# Nanobody substitutions at a helical face of a Leeuwenhoekiella receiver domain

This site asks a binder to cover exposed leucines while accommodating the amides, hydroxyls and charges around them. Burying the leucines is generally favorable, but burying a polar neighbor without a partner carries a cost. The target is the response regulator receiver domain of a Leeuwenhoekiella histidine kinase, and the binder is a 114-residue nanobody. All structures and binding outcomes here come from computation, and none has been measured experimentally.

Target sequence: MIATKEAHILTVDDNPVNLFLINTIVKKILPDAQIYQAKSGTEALEIYNTNTLHLIFMDIKLPDLNGYEVIQLIRKAEQEERTPIIVVSANNSSDPQQAHLIDGYLEKPIKYDALESILAEKL

Starting nanobody: QVQLVESGGGLVQAGGSLRLSCAASGSTIELINAGWYRQAPGKQRELVAAIYGGIYIYYADSVKGRFTLSRDNAKNTVYLQMNSLKPEDTAVYYCNVRARGPYWGQGTQVTVSS

Computed backbone of the complex, before any changes:
């Protein structure tokens, strides 16, 4: 690969253990990445609105909004770009009605190889 | 590109009202994601109110019930109606619009005297 730009990655999860784990693995794989962390749907939307993001990891269970609602709001605001959004879930079931909004899934517990593969494919 | 110009700030007595305007200019703007932030001296910028996806409106707890965010898409303008103003509302208010990326205005000063 030609040298890539610094990746701006948003991780959304109300559990600090999950935020720490994803952050640690991403930094190991992409030491120059800028990682943003949100603990709520509203905080995720704020970060999306105030930054240019290249990838979003979205937990669905959030304290204020359902993560699918957050994804829908992001997609409505997009113009010509589509920011990759990966749903992070302990349950591997997908919702066919929401599949067109999502660019992949990451199953908990989060594993290095799965995260590495997503980073390579989406960035 | 998108340019944002805030207006409507000024000096007002506590309990008074102001209406801030943020006029957006540039091609193909839809005010689907827009918001107001404020920054008081020595403090970090904080979110005051925003609309997301054209339908979900958020207000900070400190302003809920007193401030109202609205839009006029025909004029490419987002508004912040600020009622029952308190000295704690004193800050520079910034408009933010998310299009292909984030855009910010230059800010308008709001000063609330007791």
């Amino acid at each position: 690969m030609i040298a890539t730009k610094e990746a701006h990655i948003l991780t959304v999860d109300d559990n600090p253990v999950n935020l720490f784990l994803i952050n640690t693995i991403v930094k190991k794989i992409l030491p120059d990445a800028q990682i943003y962390q949100a603990k709520s749907g509203t905080e995720a939307l704020e970060i999306y609105n105030t930054n240019t993001l290249h990838l979003i990891f979205m937990d669905i269970k959030l304290p204020d909004l359902n993560g699918y609602e957050v994804i829908q709001l992001i997609r409505k605001a997009e113009q010509e770009e589509r920011t990759p959004i990966i749903v992070v879930s302990a349950n591997n079931s997908s919702d066919p009605q929401q599949a067109h909004l999502i660019d992949g899934y990451l199953e908990k517990p989060i594993k290095y190889d799965a995260l590495e593969s997503i980073l390579a494919e989406k960035l | 590109q998108v340019q944002l110009v805030e207006s409507g700030g000024g000096l007002v007595q506590a309990g008074g009202s102001l209406r801030l305007s943020c006029a957006a200019s540039g091609s193909t703007i839809e005010l689907i994601n827009a918001g107001w932030y404020r920054q008081a001296p020595g403090k970090q910028r904080e979110l005051v109110a925003a609309i997301y996806g054209g339908i979900y409106i958020y207000y900070a707890d400190s302003v809920k019930g007193r401030f109202t965010l609205s839009r006029d898409n025909a004029k490419n303008t987002v508004y912040l109606q600020m009622n029952s103003l308190k000295p704690e509302d004193t800050a520079v208010y910034y408009c933010n619009v998310r299009a292909r990326g984030p855009y910010w205005g230059q800010g308008t000063q709001v000063t609330v005297s007791s």

Numbering is sequential along each chain and follows no antibody scheme. Substitutions always refer to the binder.

The starting design is the first lead. Its CDR2 residues Tyr52, Ile55, Tyr56 and Tyr58 cover target Thr42, Leu45, Asn49, Leu65 and Leu73. CDR1 meets target Asn49 and Ala77, CDR3 runs along target residues 48 to 51 and reaches Glu80, and the framework rests on target Glu46 and Thr50.

## Step 1: Tyr52Asn/Arg98Ile

With Tyr52Asn/Arg98Ile, the design falls far behind the starting sequence in the prediction and has no reliable pose. In the lead, binder Tyr52 lies against target Leu45 and Asn49, while binder Arg98 hydrogen-bonds to the backbone of target Tyr48. Asparagine offers less nonpolar surface and isoleucine has no side-chain donor, so either could be responsible.

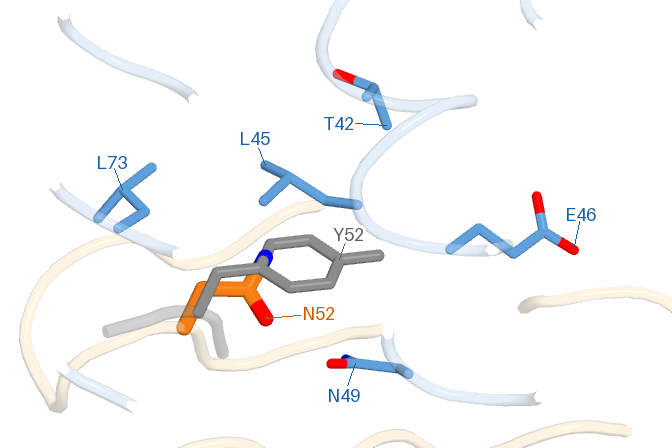
Tyr52Asn overlaid on the starting pose near target Leu45 and Asn49, with the old side chain gray, the new one orange and target residues blue. Throughout, dashed lines are the polar contacts of just the one model drawn; a bond that most other predictions lack is treated as absent in the text.

## Step 2: Tyr56Asn/Arg100Pro

Tyr56Asn/Arg100Pro ranks much lower than the current lead. Binder Tyr56 covers target Leu65 and Leu73, whereas asparagine only grazes Leu73, and binder Ile55 also loses that leucine. In CDR3, proline touches target Glu81 but gives up the arginine's salt bridge to Glu80. Both nonpolar and charged contacts suffer, and their effects cannot be separated.

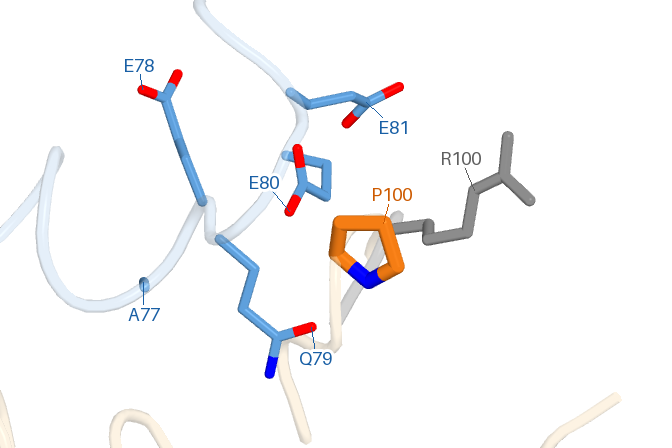
Arg100Pro beside target Gln79, Glu80 and Glu81.

## Step 3: Tyr58Thr/Pro102Leu

The Tyr58Thr/Pro102Leu variant is expected to be a weaker binder. Binder Thr58 still meets target Thr42, and binder Leu102 still meets target Thr50 and Asn51. CDR2 gains hydrogen bonds to target Thr42 and Lys76, but binder Arg98 loses its bond to the target backbone, possibly because CDR3 is less constrained without proline.

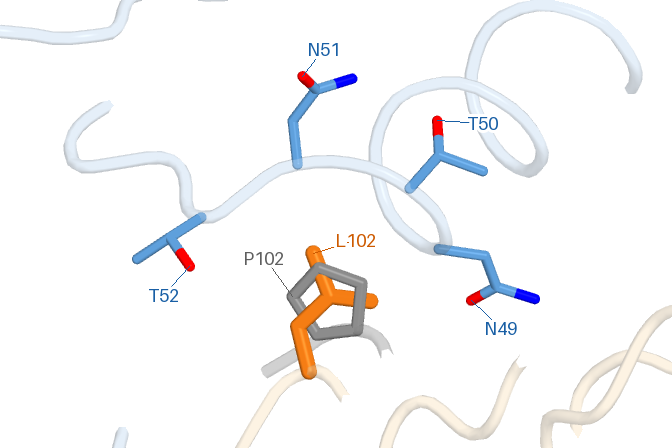
Pro102Leu beside target Thr50 and Asn51.

## Step 4: Tyr52Leu/Asn96Leu

Tyr52Leu/Asn96Leu ranks far lower, and its placement on the target is uncertain. Leucine keeps binder position 52 nonpolar but lacks the flat ring that spans target Leu45 and Asn49. Binder Asn96 in CDR3 only brushes target Asn49 and Thr50, and a leucine there may suit those polar neighbors poorly.

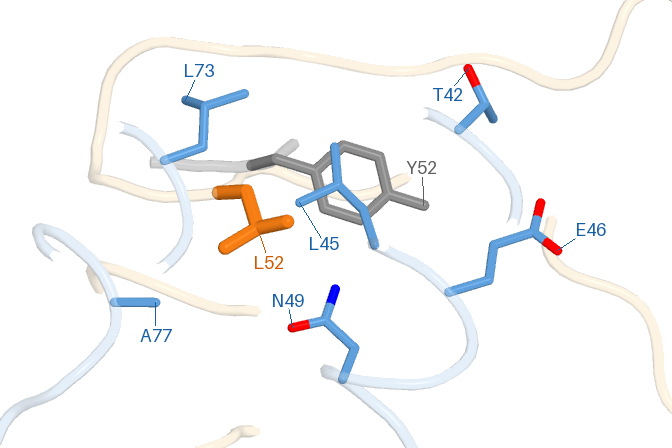
Tyr52Leu near target Leu45, Glu46 and Asn49.

## Step 5: Gly53Tyr/Ala99His

After Gly53Tyr/Ala99His, the design comes out far behind in the prediction, without a dependable pose. Binder Gly53 lightly touches target Leu73 and Lys76, and binder Ala99 does the same at target Ala77 and Gln79. Such sparse contact need not mean spare room, and either new ring may crowd the interface.

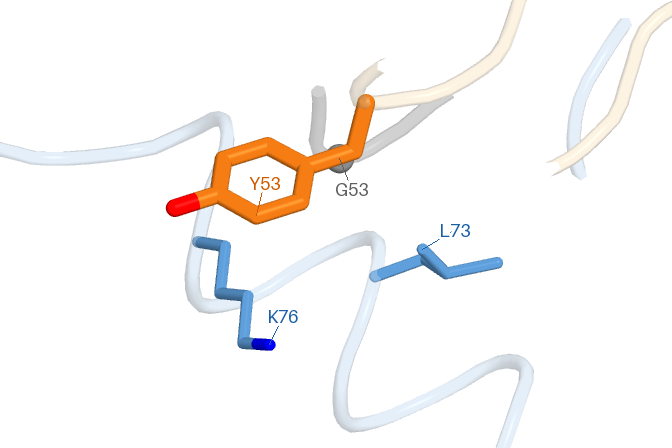
Gly53Tyr near target Leu73 and Lys76.

## Step 6: Asn33Lys/Arg98Lys

A much weaker binder is expected from Asn33Lys/Arg98Lys, for which no trustworthy complex emerges. In the lead, binder Asn33 hydrogen-bonds to target Asn49, which binder Arg98 also contacts. Lysine preserves the charge at position 98, but at position 33 it replaces a compact amide with a long cation that may not fit.

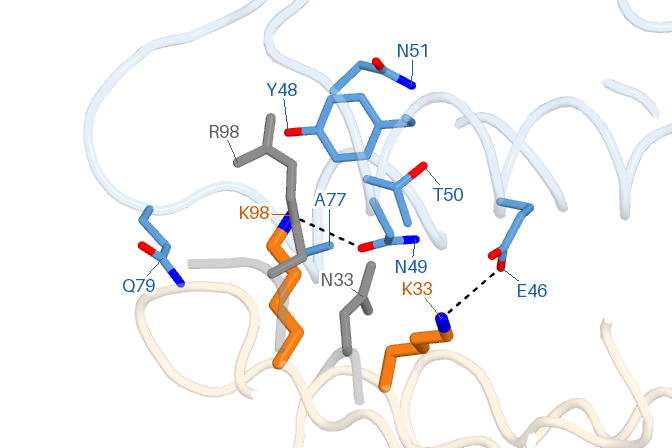
Asn33Lys/Arg98Lys around target Tyr48, Asn49 and Ala77.

## Step 7: Ile55Glu/Tyr58His

Ile55Glu/Tyr58His comes out ahead in the prediction and becomes the current lead. Binder Glu55 retains the isoleucine's contact with target Leu73 and adds a salt bridge to target Lys76, so one side chain serves both a nonpolar and a charged neighbor. Binder His58 keeps the contact with target Thr42, while binder Arg100 leaves target Gln79. The salt bridge is a plausible source of the gain, although neither substitution is tested alone.

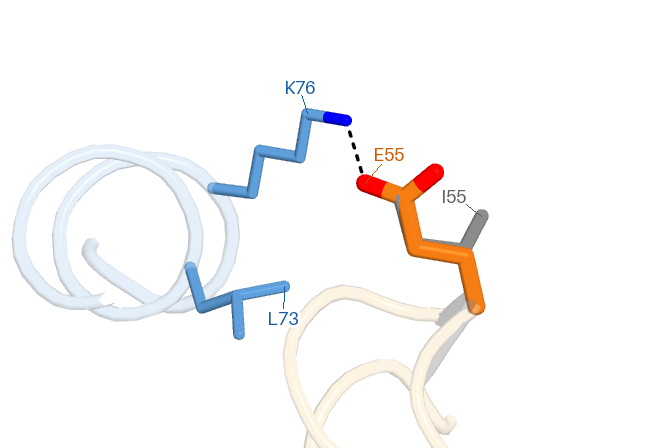
Ile55Glu beside target Leu73 and Lys76.

## Step 8: Tyr52Asp/Arg98Ile

Against this new lead, Tyr52Asp/Arg98Ile ranks far lower and yields no credible binding mode. As in step 1, the binder loses both the ring over target Leu45 and the donor to the backbone of target Tyr48. Aspartate may also be repelled by nearby target Glu46.

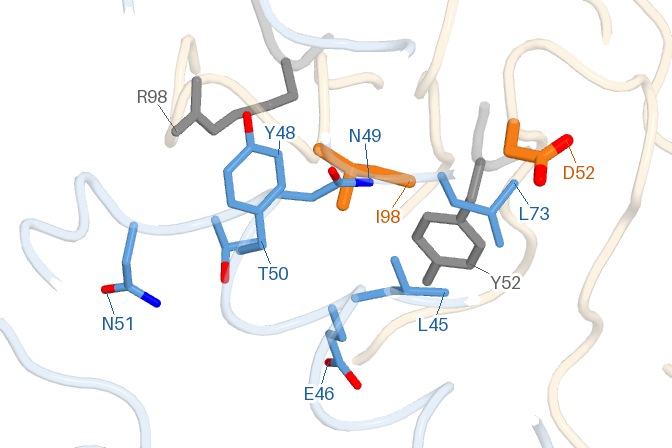
Tyr52Asp/Arg98Ile overlaid on the lead's pose near target Leu45, Glu46, Tyr48 and Asn49.

## Step 9: His58Asn/Arg98Phe

His58Asn/Arg98Phe is roughly level with the current lead in the prediction and is not carried forward. Binder Asn58 maintains contact with target Thr42. Binder Phe98 cannot make the hydrogen bond but still lies against target Tyr48 and Asn49, and binder Tyr52 and Tyr56 gain contact with target Glu46 and Leu45, respectively. The bond therefore appears dispensable when enough packing remains.

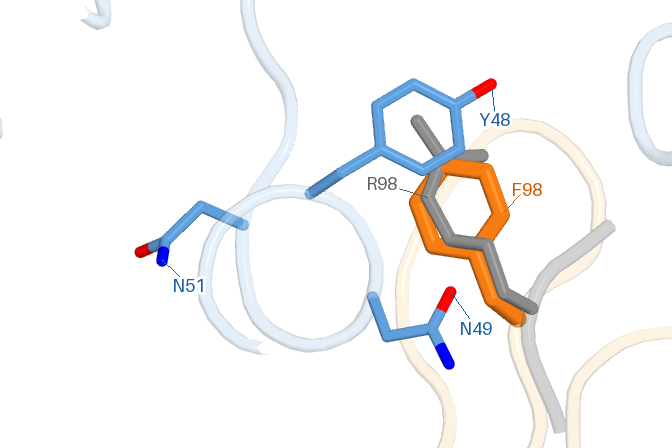
Arg98Phe beside target Tyr48, Asn49 and Asn51.

## Step 10: Gly53Arg/Arg98Val

The prediction puts Gly53Arg/Arg98Val far behind, with no settled pose. Arginine at binder position 53 brings bulk and positive charge close to target Lys76. Valine at binder position 98 has neither a side-chain donor nor phenylalanine's reach toward target Tyr48. Either could explain the result.

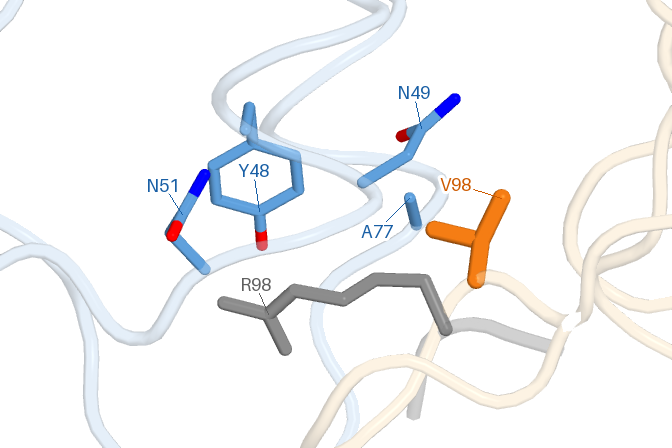
Arg98Val near target Tyr48, Asn49 and Asn51.

## Step 11: Asn96Thr/Pro102Leu

Asn96Thr/Pro102Leu ranks lower than the current lead. Binder position 96 remains marginal to target Asn49, and binder Leu102 retains target Thr50 and Asn51. Binder Tyr37 and Tyr56 even gain hydrogen bonds to target Glu46 and Thr42, so the contacts do not explain the decline. Its recurrence with Pro102Leu suggests that proline's rigidity matters.

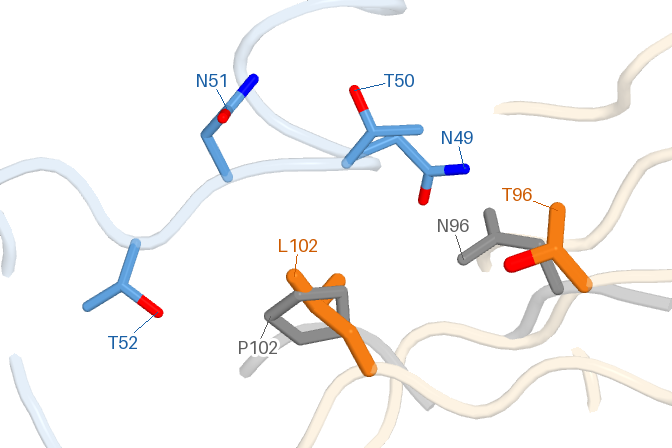
Asn96Thr/Pro102Leu beside target Asn49, Thr50 and Asn51.

## Step 12: Arg98Asn/Arg100Thr

With Arg98Asn/Arg100Thr, a weaker binder is expected. Binder Asn98 hydrogen-bonds to the backbone of target Tyr48 and Asn49 but no longer packs against Tyr48. Binder Arg100 rests on target Glu81 in the lead, whereas threonine only skims Gln79. Removing two positive charges near the target's acidic Glu80 and Glu81 may outweigh the added bond.

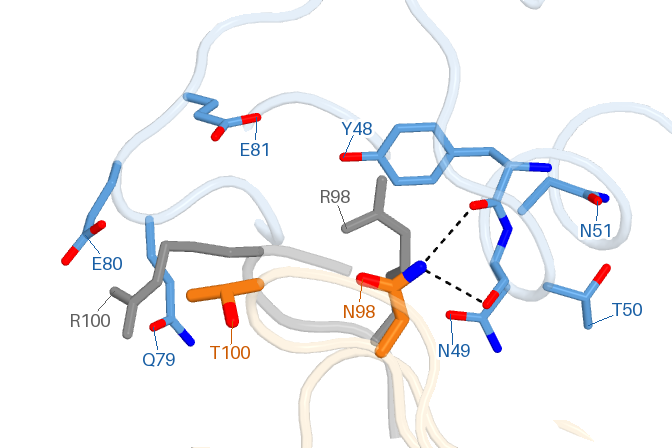
Arg98Asn/Arg100Thr near target Tyr48, Asn49, Gln79 and Glu81.

## Step 13: Tyr52Val/Tyr56Phe

Tyr52Val/Tyr56Phe comes out behind in the prediction. Binder Phe56 keeps target Leu65 and Leu73 and adds Leu45, so its packing survives without the hydroxyl. Binder Val52 still touches target Leu45 but no longer reaches Asn49, making it the likelier cause.

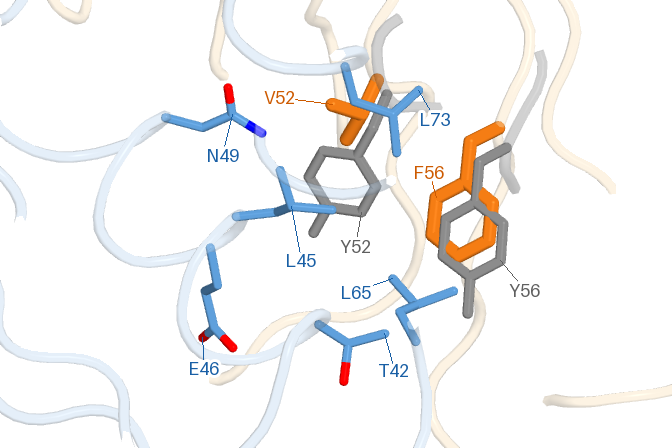
Tyr52Val/Tyr56Phe against target Leu45, Asn49, Leu65 and Leu73.

## Step 14: Arg98Lys/Gly101Arg

Arg98Lys/Gly101Arg is expected to be a stronger binder and takes over as the current lead. Binder Lys98 packs less against target Tyr48 but keeps the hydrogen bond to its backbone and adds one to the backbone of target Asn51. Binder Arg101, like the glycine, scarcely touches target Thr52, though its charge could contribute.

Binder Tyr52 also gains contact with target Glu46, and binder Glu55 packs more closely on target Lys76, while binder Asn33 leaves target Ala77. Credit belongs to the pair. The tolerance of Lys98 here points to Asn33Lys as the likelier problem in step 6.

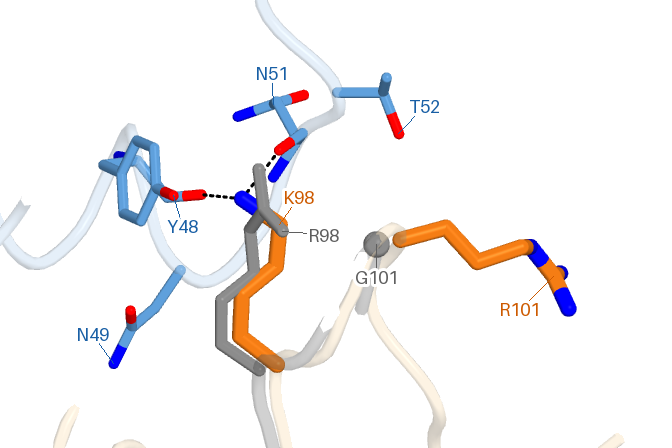
Arg98Lys/Gly101Arg beside target Tyr48, Asn49, Asn51 and Thr52.

## Step 15: Gly53Ala/Pro102Gly

Gly53Ala/Pro102Gly ranks far below the updated lead. Binder Ala53 increases contact with target Leu73 and Lys76, but binder Gly102 gives up the proline's packing on target Thr50 and Asn51. Glycine probably loosens CDR3, and even a methyl group at position 53 might strain CDR2.

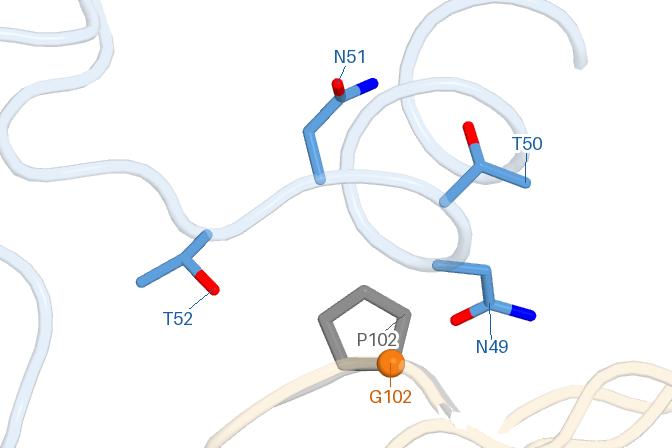
Pro102Gly near target Asn49, Thr50, Asn51 and Thr52.

## Step 16: Ile32Tyr/Glu55Val

The prediction barely distinguishes Ile32Tyr/Glu55Val from the current lead, which is retained. Binder Tyr32 contacts target Ala77 as isoleucine does. Binder Val55 loses the salt bridge and most of the contact with target Leu73 and Lys76. Either the tyrosine compensates, or the salt bridge matters less than step 7 suggests.

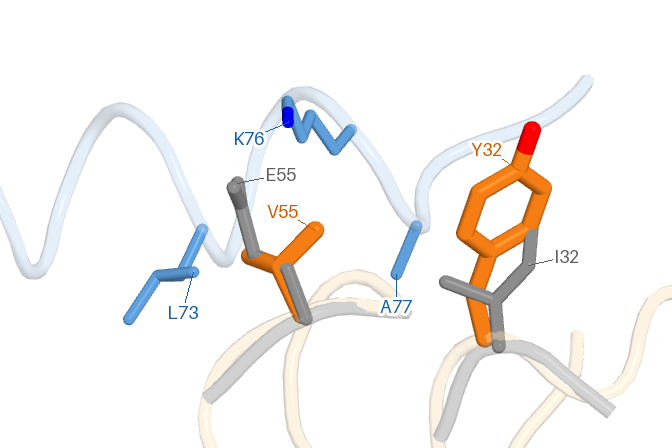
Ile32Tyr/Glu55Val beside target Leu73, Lys76 and Ala77.

## Step 17: Asn33Phe/Tyr52Asp

Asn33Phe/Tyr52Asp is expected to be a much weaker binder, and the pose shifts. Binder Phe33 contacts target Tyr48, Asn49 and Ala77 but cannot hydrogen-bond to Asn49. Binder Asp52 supplies such a bond while abandoning target Leu45 and Glu46. Binder Leu47 and Glu55 also lose packing on target Glu46 and Lys76, respectively. The new contacts apparently cannot replace the original arrangement.

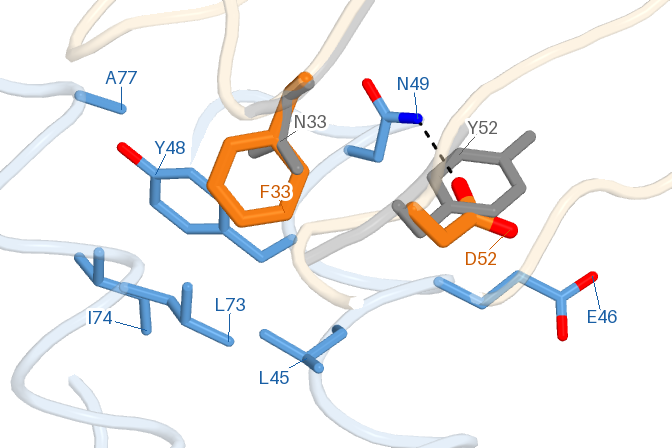
Asn33Phe/Tyr52Asp near target Leu45, Tyr48, Asn49 and Ala77, with the previous binder overlaid on the new pose.

## The design carrying Ile55Glu/Tyr58His/Arg98Lys/Gly101Arg

The best design combines the substitutions from steps 7 and 14. It ranks far higher than the starting nanobody, and its interface is predicted with confidence.

Final nanobody: QVQLVESGGGLVQAGGSLRLSCAASGSTIELINAGWYRQAPGKQRELVAAIYGGEYIHYADSVKGRFTLSRDNAKNTVYLQMNSLKPEDTAVYYCNVKARRPYWGQGTQVTVSS

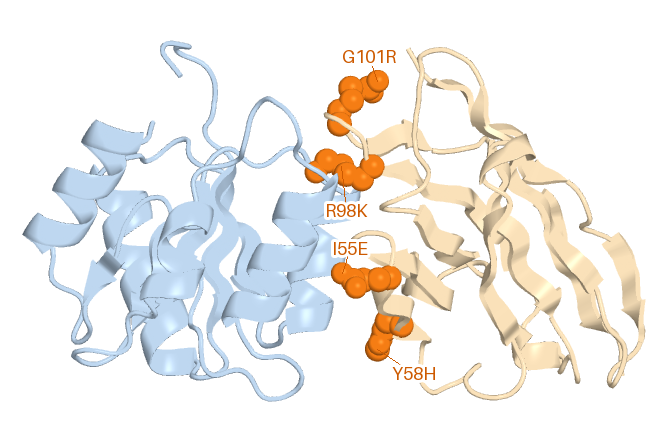
The complete final complex, with the target pale blue, the binder pale orange and side chains that differ from the start shown as orange spheres.

## What the predictions favor at this site

Because substitutions come in pairs, preferences at single positions are inferences. The predictions favor a compact amide at binder position 33 to hydrogen-bond with target Asn49, tyrosine at 52 spanning target Leu45, Glu46 and Asn49, and an aromatic ring at 56 over the target's leucines. Framework Tyr37, Leu47 and Trp104 support the interface at target Glu46 and Thr50 but are not varied.

In CDR3, the favored combination is Lys98 donating to the target backbone, arginines at 100 and 101, and Pro102 against target Thr50 and Asn51. Phenylalanine also appears tolerable at 98. The edges seem more permissive: glutamate at 55 complements target Lys76 without appearing essential, histidine or asparagine serves at 58, and isoleucine or tyrosine at 32.

The changes to avoid are replacing binder Asn33, Tyr52, Gly53 or Pro102, putting asparagine at 56 or isoleucine or valine at 98, and stripping both positive charges from 98 and 100. Every variant with one of these changes ranks lower in the prediction, even when it gains contacts elsewhere.